Fitting an antibody to an aromatic patch on DNA distortion polypeptide 3

Aromatic rings exposed on a protein surface pose a problem of fit: a binder must displace the water around them while accommodating the polar and charged groups nearby. The site considered here, on DNA distortion polypeptide 3 from Enterobacterales, mixes such rings with acidic side chains. Every structure and binding change below is a model's prediction, not an observation.

Target: MKYLVKEFINEKYTKAVNILKDNLKEHYHVFYCVRLSEILFPASEYGTEQFFSDFEKINSISLPVLVFDLKEGVPVIVISLDDVSYCDVLDEMDIDFMKCDSLAELLTSDKLDALFKD

Starting antibody Fv: VH: QVQLVQSGGGLVQPGGSLRVSCAASGFTLSRFFMDWVRQAPGKGFEWVGRSGFSLDNYTTEYAASVRGRFTISRHTSEDLLYLELNTVKTEDTAVYFCARIGLSKSGAFFSGFYLDIWGQGTMVTVSS VL: DIQMTQSPSSVSASVGDRVIITCRASQGISNYLAWYQQKPGRAPRLLIYDRSKLASGVPSRFSGRGSGTEFTLTINSLQPEDFATYYCQQFYSGSLTFGGGTKVEIK

The predicted pose of the binder on its target:
């Protein structure tokens, strides 16, 4: 066997993803383990030290759960079951953030209410 | 002050291999997306391929006409860009240019893969 | 692939003339168009990007216009150093394509 499967996603995140997929409006999509540089690019001047530093910052960040708006083509909210160090970047880009202490919060949070089906 | 300096090239037989090199003066090559573009004698330009920069792990992309035959790579310690031409055909005869990609943005989205700085060109002749 | 058709293929002009070069795309490319100047035996030089923005050091006698599928490069009051071949290039797609070129020759 040339390759082995890693334990990519744990049971709690699997459940979180499934709860979101079952409740989100049609045009929202759930992504797991997306690097921030896959969805953002620095706005600083290309070719400068600032650009390189900004890219390095976003390239070092892996988002646990991302809700993406497929209709508008933009990220909407990041959901983590753990503490994170990148809330400043999310705030700058008007990407919402939710630390979820229990899976039940996914269904009761005001932050997600507007994104859910009726 | 900012320029690209190329080397390599020359005559190669059909089916043979050749390498063209590109170096920067006045900027750090590994920090830029880079393209290879070719111009056949008396003709216009054809895009050959692209290398991403260091933080993009130098991800490569190729035109269909050369995919599987040409390889774009970087020499990290010497900060060089390479184009390796393999299994060459007579239609590969051209002047090969390395070029630095310029990027711009449009509204909230980035745009652009225009070529803001070009190397001097390297002639590759494929002949029996 | 997006095809770029350039016209005329050549033009004979005198110093001081106004020269207009047309570039047509096979599909809409918004404003993602660049223009290059190439003299014989020399590397190309970027003149214009994003349809109408002059590259650094490019004289103001060069201007670009257009949108969607049809674009023009205008050289107002042609100078001796402007005798060259001019190419358009789309960058709407990551797979870049170029026009066939327009040679501007002395009359």
């Amino acid at each position: 066997m040339k390759y082995l499967v890693k334990e990519f996603i744990n049971e709690k995140y699997t459940k979180a993803v499934n709860i979101l997929k079952d409740n989100l409006k049609e045009h929202y999509h759930v992504f797991y383990c997306v690097r921030l540089s896959e969805i953002l690019f620095p706005a600083s001047e290309y070719g400068t030290e600032q650009f390189f530093s900004d890219f390095e910052k976003i390239n070092s960040i892996s988002l646990p759960v991302l809700v993406f708006d497929l209709k508008e083509g933009v990220p909407v909210i990041v959901i983590s079951l753990d503490d994170v160090s990148y809330c400043d970047v999310l705030d700058e880009m008007d990407i919402d953030f939710m630390k979820c202490d229990s899976l039940a919060e996914l269904l009761t949070s005001d932050k997600l209410d507007a994104l859910f089906k009726d | 002050q900012v320029q690209l300096v190329q080397s390599g090239g020359g005559l190669v037989q059909p089916g043979g291999s050749l390498r063209v090199s590109c170096a920067a003066s006045g900027f750090t090559l590994s920090r830029f997306f880079m393209d290879w573009v070719r111009q056949a004698p008396g003709k216009g330009f054809e895009w050959v391929g692209r290398s991403g920069f260091s933080l993009d792990n130098y991800t490569t992309e190729y035109a269909a006409s050369v995919r599987g035959r040409f390889t774009i790579s970087r020499h990290t310690s010497e900060d060089l860009l390479y184009l390796e031409l393999n299994t060459v055909k007579t239609e590969d005869t051209a002047v090969y240019f390395c070029a630095r990609i310029g990027l711009s943005k449009s509204g909230a989205f980035f745009s652009g893969f225009y070529l803001d700085i070009w190397g001097q060109g390297t002639m590759v002749t494929v002949s029996s | 692939d997006i095809q770029m058709t350039q016209s005329p293929s050549s033009v004979s002009a005198s110093v001081g003339d106004r020269v207009i070069i047309t570039c047509r795309a096979s599909q809409g490319i918004s404003n993602y168009l660049a223009w290059y100047q190439q003299k014989p035996g020399r590397a190309p030089r970027l003149l214009i990007y994003d349809r109408s923005k002059l590259a650094s050091g490019v004289p103001s006698r060069f201007s670009g216009r257009g949108s969607g599928t049809e674009f023009t490069l205008t050289i107002n009051s042609l100078q001796p150093e402007d005798f060259a071949t001019y190419y358009c290039q789309q960058f709407y797609s990551g797979s870049l394509t170029f026009g066939g070129g327009t040679k501007v020759e002395i009359k």

Numbering runs sequentially along each chain. The target presents E49, F51, F52, F55, E56 and N59 on helical structure, and F41, Y46, G47 and T48 on loop structure. Each step is compared with the working design, the best so far.

The first step combines heavy-chain D56L in CDR-H2 and A108P in CDR-H3. The starting antibody has no reliable pose, so the old contacts are unknown. Binding with this pair is predicted to improve greatly, and it becomes the working design. Heavy-chain L56 rests against target F55, while P108 makes no lasting contact. Leucine probably suits the ring better than a water-loving carboxylate, though proline may also help by stiffening its loop.

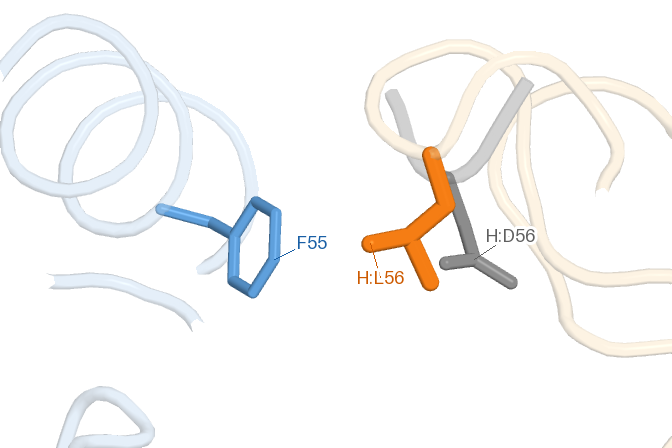
Heavy-chain D56L beside target F55, with the old side chain gray, the new one orange and the target blue. Throughout, dashed lines are the polar contacts of just the one model drawn; the text goes by what most predictions agree on, which may be fewer bonds.

Next comes heavy-chain L55A+I101G+F113L. In CDR-H2, L55 lies against target F52, F55 and E56, and its backbone hydrogen-bonds to N59. In CDR-H3, I101 grazes target Y46 and F113 has no stable contact. The computed verdict is strongly destabilizing for binding. No credible pose remains, and the three truncations share the suspicion.

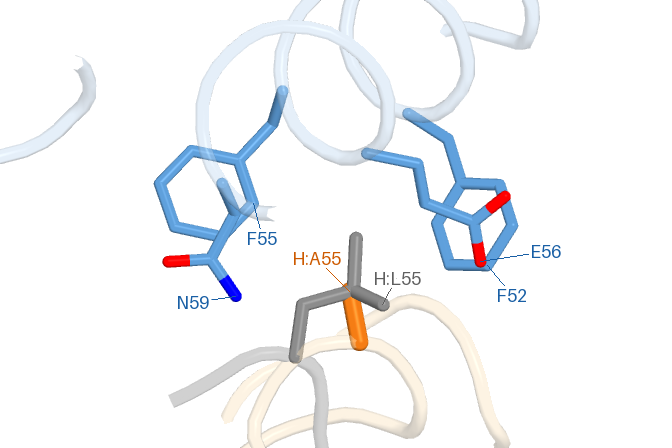
Heavy-chain L55A with target F52, F55, E56 and N59.

Heavy-chain I101G, at the fringe of target Y46, is then paired with light-chain Y92D, a CDR-L3 position without lasting contact. Given these replacements, the model would expect essentially unaltered binding, and the working design stays. Glycine still skims Y46, and the aspartate finds no partner. Neither old side chain seems essential.

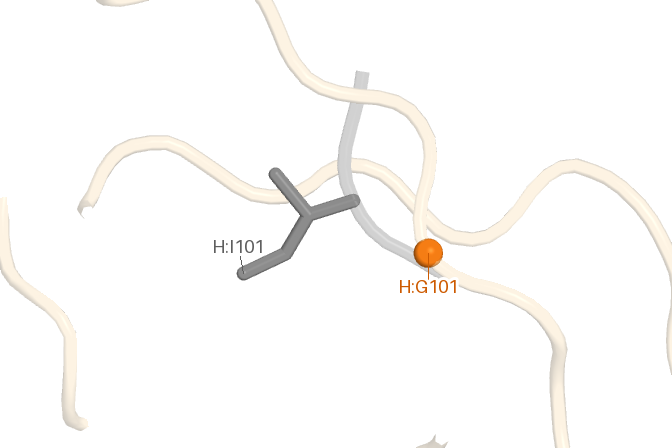
Heavy-chain I101G, with no target residue near enough to draw.

Heavy-chain L55A+F113L shortens the leucine on the target helix and removes a ring with no steady partner. Applied to this binder, the pair is predicted to be very detrimental. The pose is again uncertain, so that loss does not require I101G, but the remaining replacements cannot be separated.

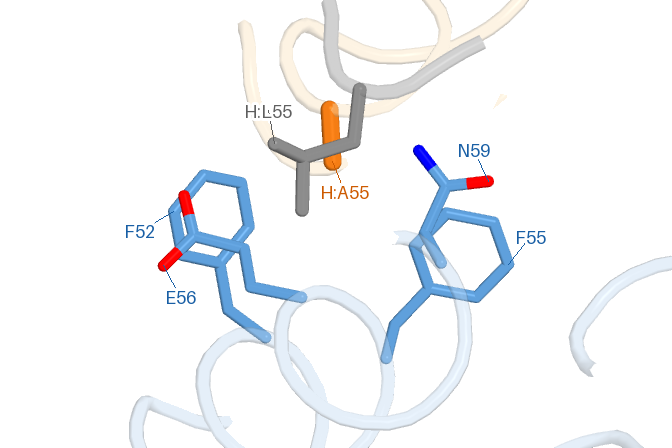
Heavy-chain L55A beside target F52, F55, E56 and N59.

The next step is heavy-chain R31Y+F53Y+G102S+L103W. R31, in CDR-H1, forms a salt bridge with target E49 and leans on F52. Heavy-chain F53 meets target F51 and F55, G102 brushes Y46, and L103 contacts F41 and Y46. Predicted binding worsens sharply, leaving no dependable pose. Added bulk among the target's rings may cause crowding.

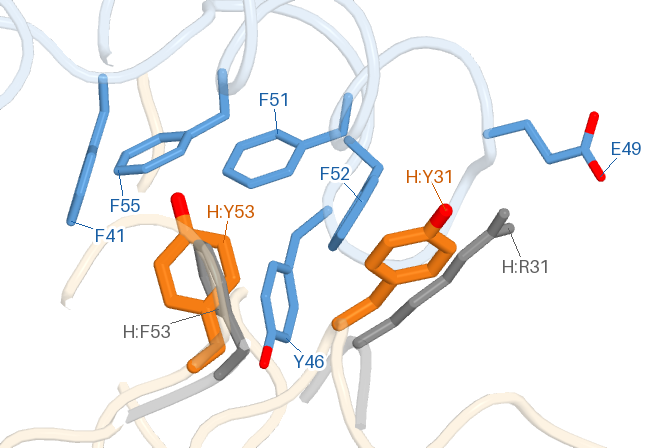
Heavy-chain R31Y and F53Y laid onto the earlier pose, near target F41, Y46, E49, F51, F52 and F55.

Heavy-chain L55S+L56K+L103F changes both leucines over target F55 and the one against F41 and Y46. This variant is modelled as heavily destabilizing for binding and cannot be placed with confidence. A hydroxyl and a charged amine are plausibly poor covers for phenylalanine, although L103F could contribute.

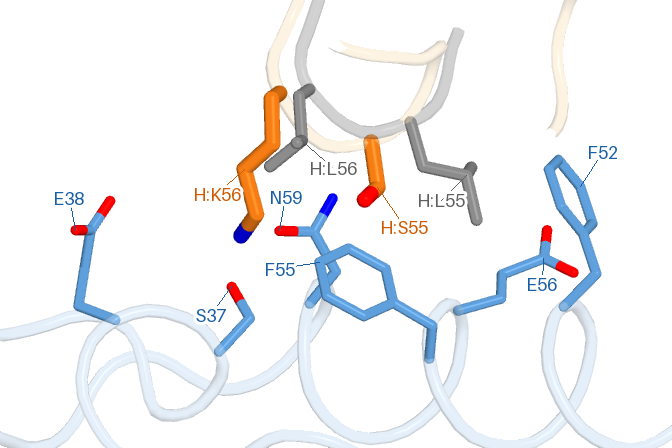
Heavy-chain L55S and L56K laid onto the earlier pose, near target F52, F55, E56 and N59.

Heavy-chain R31Y+I101G+F109S replaces the arginine paired with target E49, the isoleucine near Y46 and a CDR-H3 phenylalanine without steady contact. The model expects much improved binding, and all three are carried forward. Heavy-chain Y31 spreads across target T48, E49 and F52, and S109 brushes F41. Elsewhere, heavy-chain F53 gains target F52, P108 gains F41 and F110 gains Y46, while K105 loses a hydrogen bond to the backbone of target A43. Broader packing may outweigh the lost polar bonds, but no single replacement can take the credit.

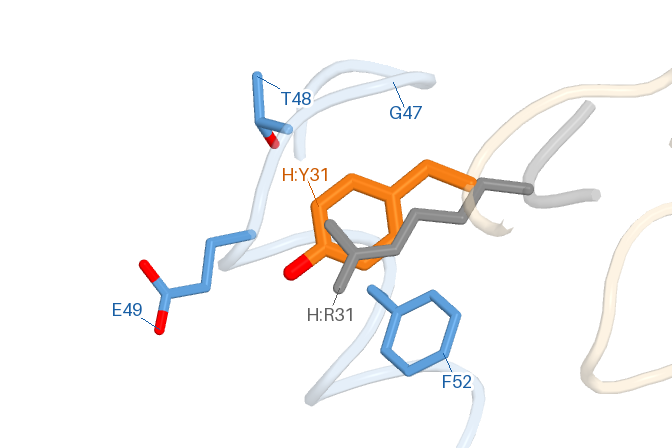
Heavy-chain R31Y with target G47, T48, E49 and F52.

Heavy-chain L55A, on the target helix, now accompanies light-chain S95R, which has no regular target contact in CDR-L3. The combination is predicted to be highly detrimental to binding. Alanine keeps target F52, F55 and the N59 hydrogen bond but loses E56, and the arginine finds no partner. The packing just gained by heavy-chain F53, P108 and F110 disappears, suggesting a shifted fit that either replacement might cause.

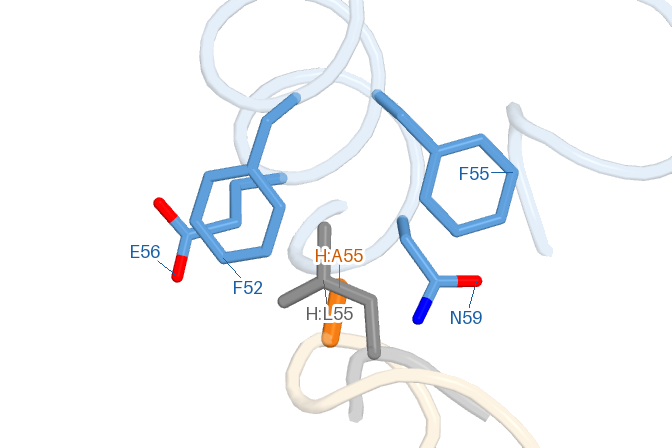
Heavy-chain L55A against target F52, F55, E56 and N59.

In heavy-chain L55V+L103F+F110L+F113M, the two leucines face the target's helix and loop respectively, F110 reaches target F41, Y46, F51 and F55, and F113 now touches Y46. Binding is predicted to worsen greatly. Valine keeps its neighbors but loses the N59 hydrogen bond, and heavy-chain F103 adds target F51. However, heavy-chain L110 retains only F41 and F55, and M113 loses Y46. Giving up the far-reaching ring at 110 is a plausible cost.

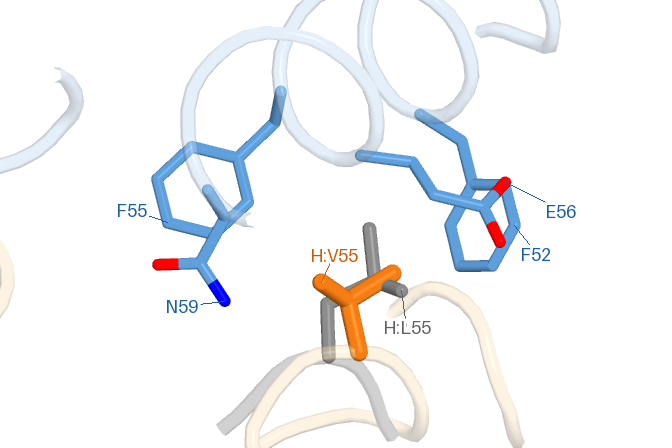
Heavy-chain L55V with target F52, F55, E56 and N59.

Heavy-chain Y31I+S109M changes the tyrosine across target T48, E49 and F52 and the serine near F41. The computed verdict is severely destabilizing. Isoleucine holds only F52, methionine still merely grazes F41, and heavy-chain P108 loses F41. A short, branched side chain probably cannot cover what tyrosine does.

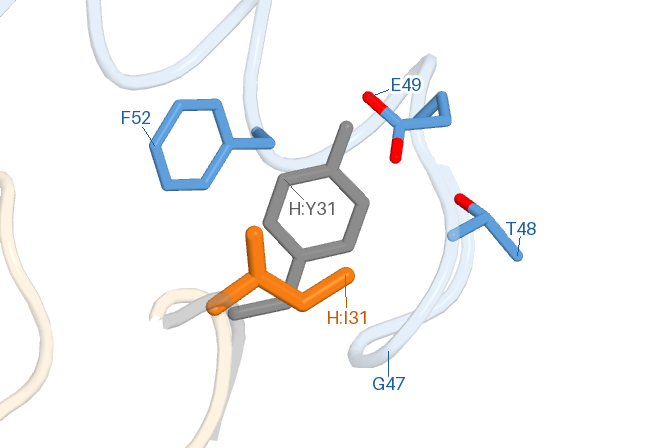
Heavy-chain Y31I with target G47, T48, E49 and F52.

Heavy-chain Y31D+F110I alters that same tyrosine and the ring spanning target F41, Y46, F51 and F55. The model would expect greatly diminished binding, and gives no trustworthy pose. Aspartate may be repelled by target E49, while isoleucine offers less surface than phenylalanine.

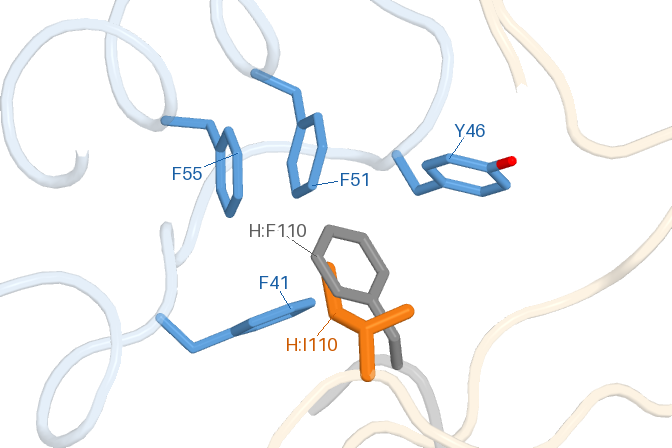
Heavy-chain F110I among target F41, Y46, F51 and F55.

Heavy-chain P108I+F113Y replaces CDR-H3 residues resting on target F41 and Y46, respectively. It is predicted to be detrimental to binding. Neither new residue holds a contact, and heavy-chain F110 loses target Y46 and F51. Proline may have been holding the loop in a useful shape.

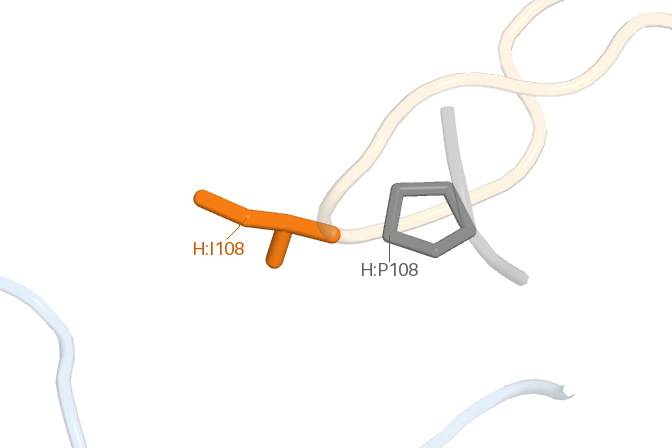
Heavy-chain P108I with the old binder laid onto the new pose and no target residue near enough to draw.

Next is heavy-chain S54G+L55A+K105E+G107R. S54 skims target F52, L55 retains its helix contacts, and K105 and G107 have no steady partners. Binding is predicted to improve, and this becomes the working design. Heavy-chain G54 still skims F52, and A55 keeps F52 and F55 but loses E56 and N59. The new charges make no lasting contact, and heavy-chain F110 and F113 lose target Y46. These contacts do not explain the gain. Glycine might let CDR-H2 settle differently; in any case, the outcome with L55A depends on its companions.

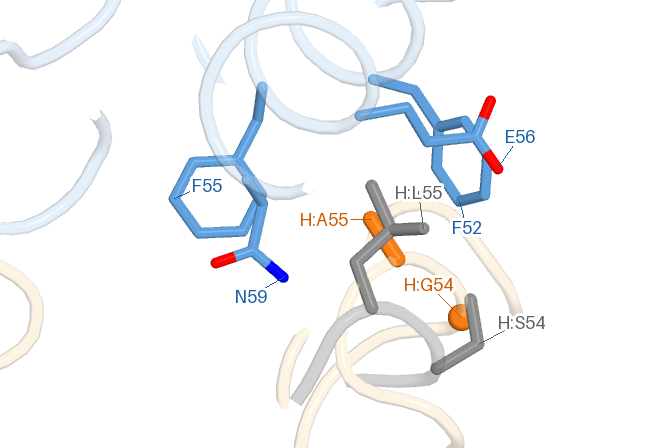
Heavy-chain L55A and S54G with target F52, F55, E56 and N59.

Heavy-chain L103I+S109L then joins light-chain S30D. The leucine contacts target F41 and Y46, heavy-chain S109 brushes F41, and the CDR-L1 serine has no stable contact. The variant is computed to be strongly destabilizing for binding. Isoleucine keeps both partners, while the new leucine and aspartate have none. Such small contact changes leave the large decline unexplained.

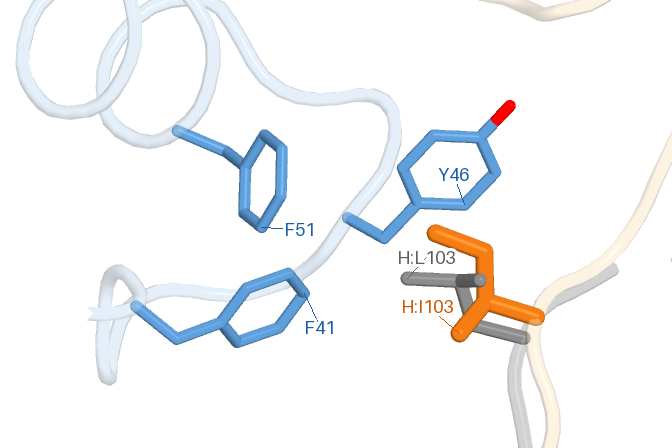
Heavy-chain L103I with target F41, Y46 and F51.

Heavy-chain F32I+F53V+L56W+F110M changes F32 on target Y46 and G47, F53 on F51, F52 and F55, L56 on F55, and F110 on F41, F51 and F55. The model expects far weaker binding, with no convincing pose. Removing three rings probably dismantles much of the packing, and tryptophan may not fit.

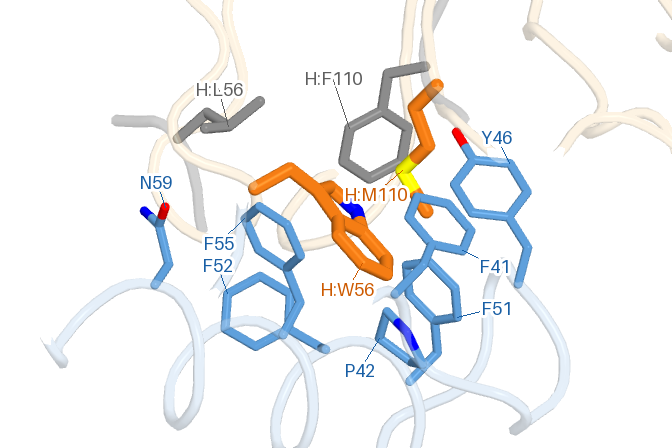
Heavy-chain F110M and L56W laid onto the earlier pose, near target F41, Y46, F51, F52 and F55.

Heavy-chain S30H+F32N changes a CDR-H1 serine grazing target F52 and the ring on Y46 and G47. Applied to this binder, it is predicted to be detrimental. Histidine settles against F52, but asparagine only brushes Y46 and G47. The lost aromatic cover likely outweighs the added contact.

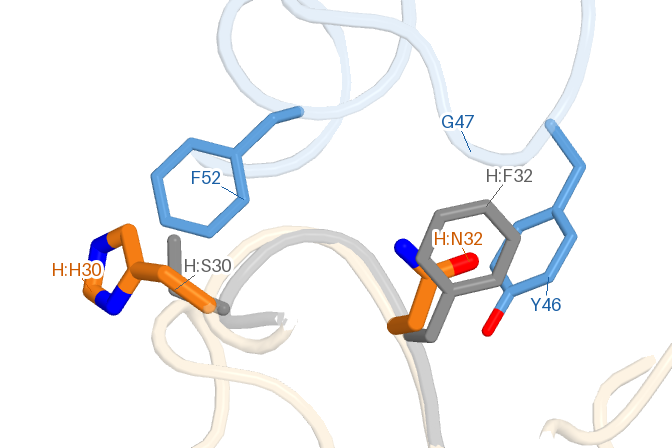
Heavy-chain F32N and S30H with target Y46, G47 and F52.

The best design overall carries heavy-chain R31Y+S54G+L55A+D56L+I101G+K105E+G107R+A108P+F109S and the original light chain. It has a confidently modelled interface and is predicted to bind far better than the start.

Final design: VH: QVQLVQSGGGLVQPGGSLRVSCAASGFTLSYFFMDWVRQAPGKGFEWVGRSGFGALNYTTEYAASVRGRFTISRHTSEDLLYLELNTVKTEDTAVYFCARGGLSESRPSFSGFYLDIWGQGTMVTVSS VL: DIQMTQSPSSVSASVGDRVIITCRASQGISNYLAWYQQKPGRAPRLLIYDRSKLASGVPSRFSGRGSGTEFTLTINSLQPEDFATYYCQQFYSGSLTFGGGTKVEIK

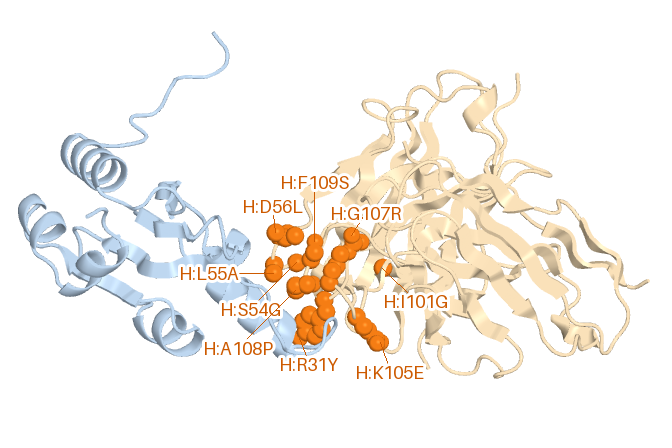
The final complex, with the target pale blue, the binder pale orange and side chains that differ from the start as orange spheres.

The predictions favor broad aromatic and nonpolar cover from the heavy chain. On the target helix, that means a ring at heavy-chain 53 against F51, F52 and F55, leucine at 56 on F55, and a nonpolar residue at 55, where alanine suffices in the right surroundings. Heavy-chain Y31 covers target G47 through E49 and F52, with no need for a salt bridge. Target Y46 takes heavy-chain F32, F33 and L103, with a backbone hydrogen bond from F33. Heavy-chain L103 and P108 meet target F41, and F110 bridges from it to F51 and F55.

The predictions disfavor variants that lose the rings at heavy-chain 31, 32, 53 or 110, put charge at 56, replace L103 or P108, or trade S109 for a larger nonpolar residue. Because every replacement came with others, these preferences are inferences from combinations.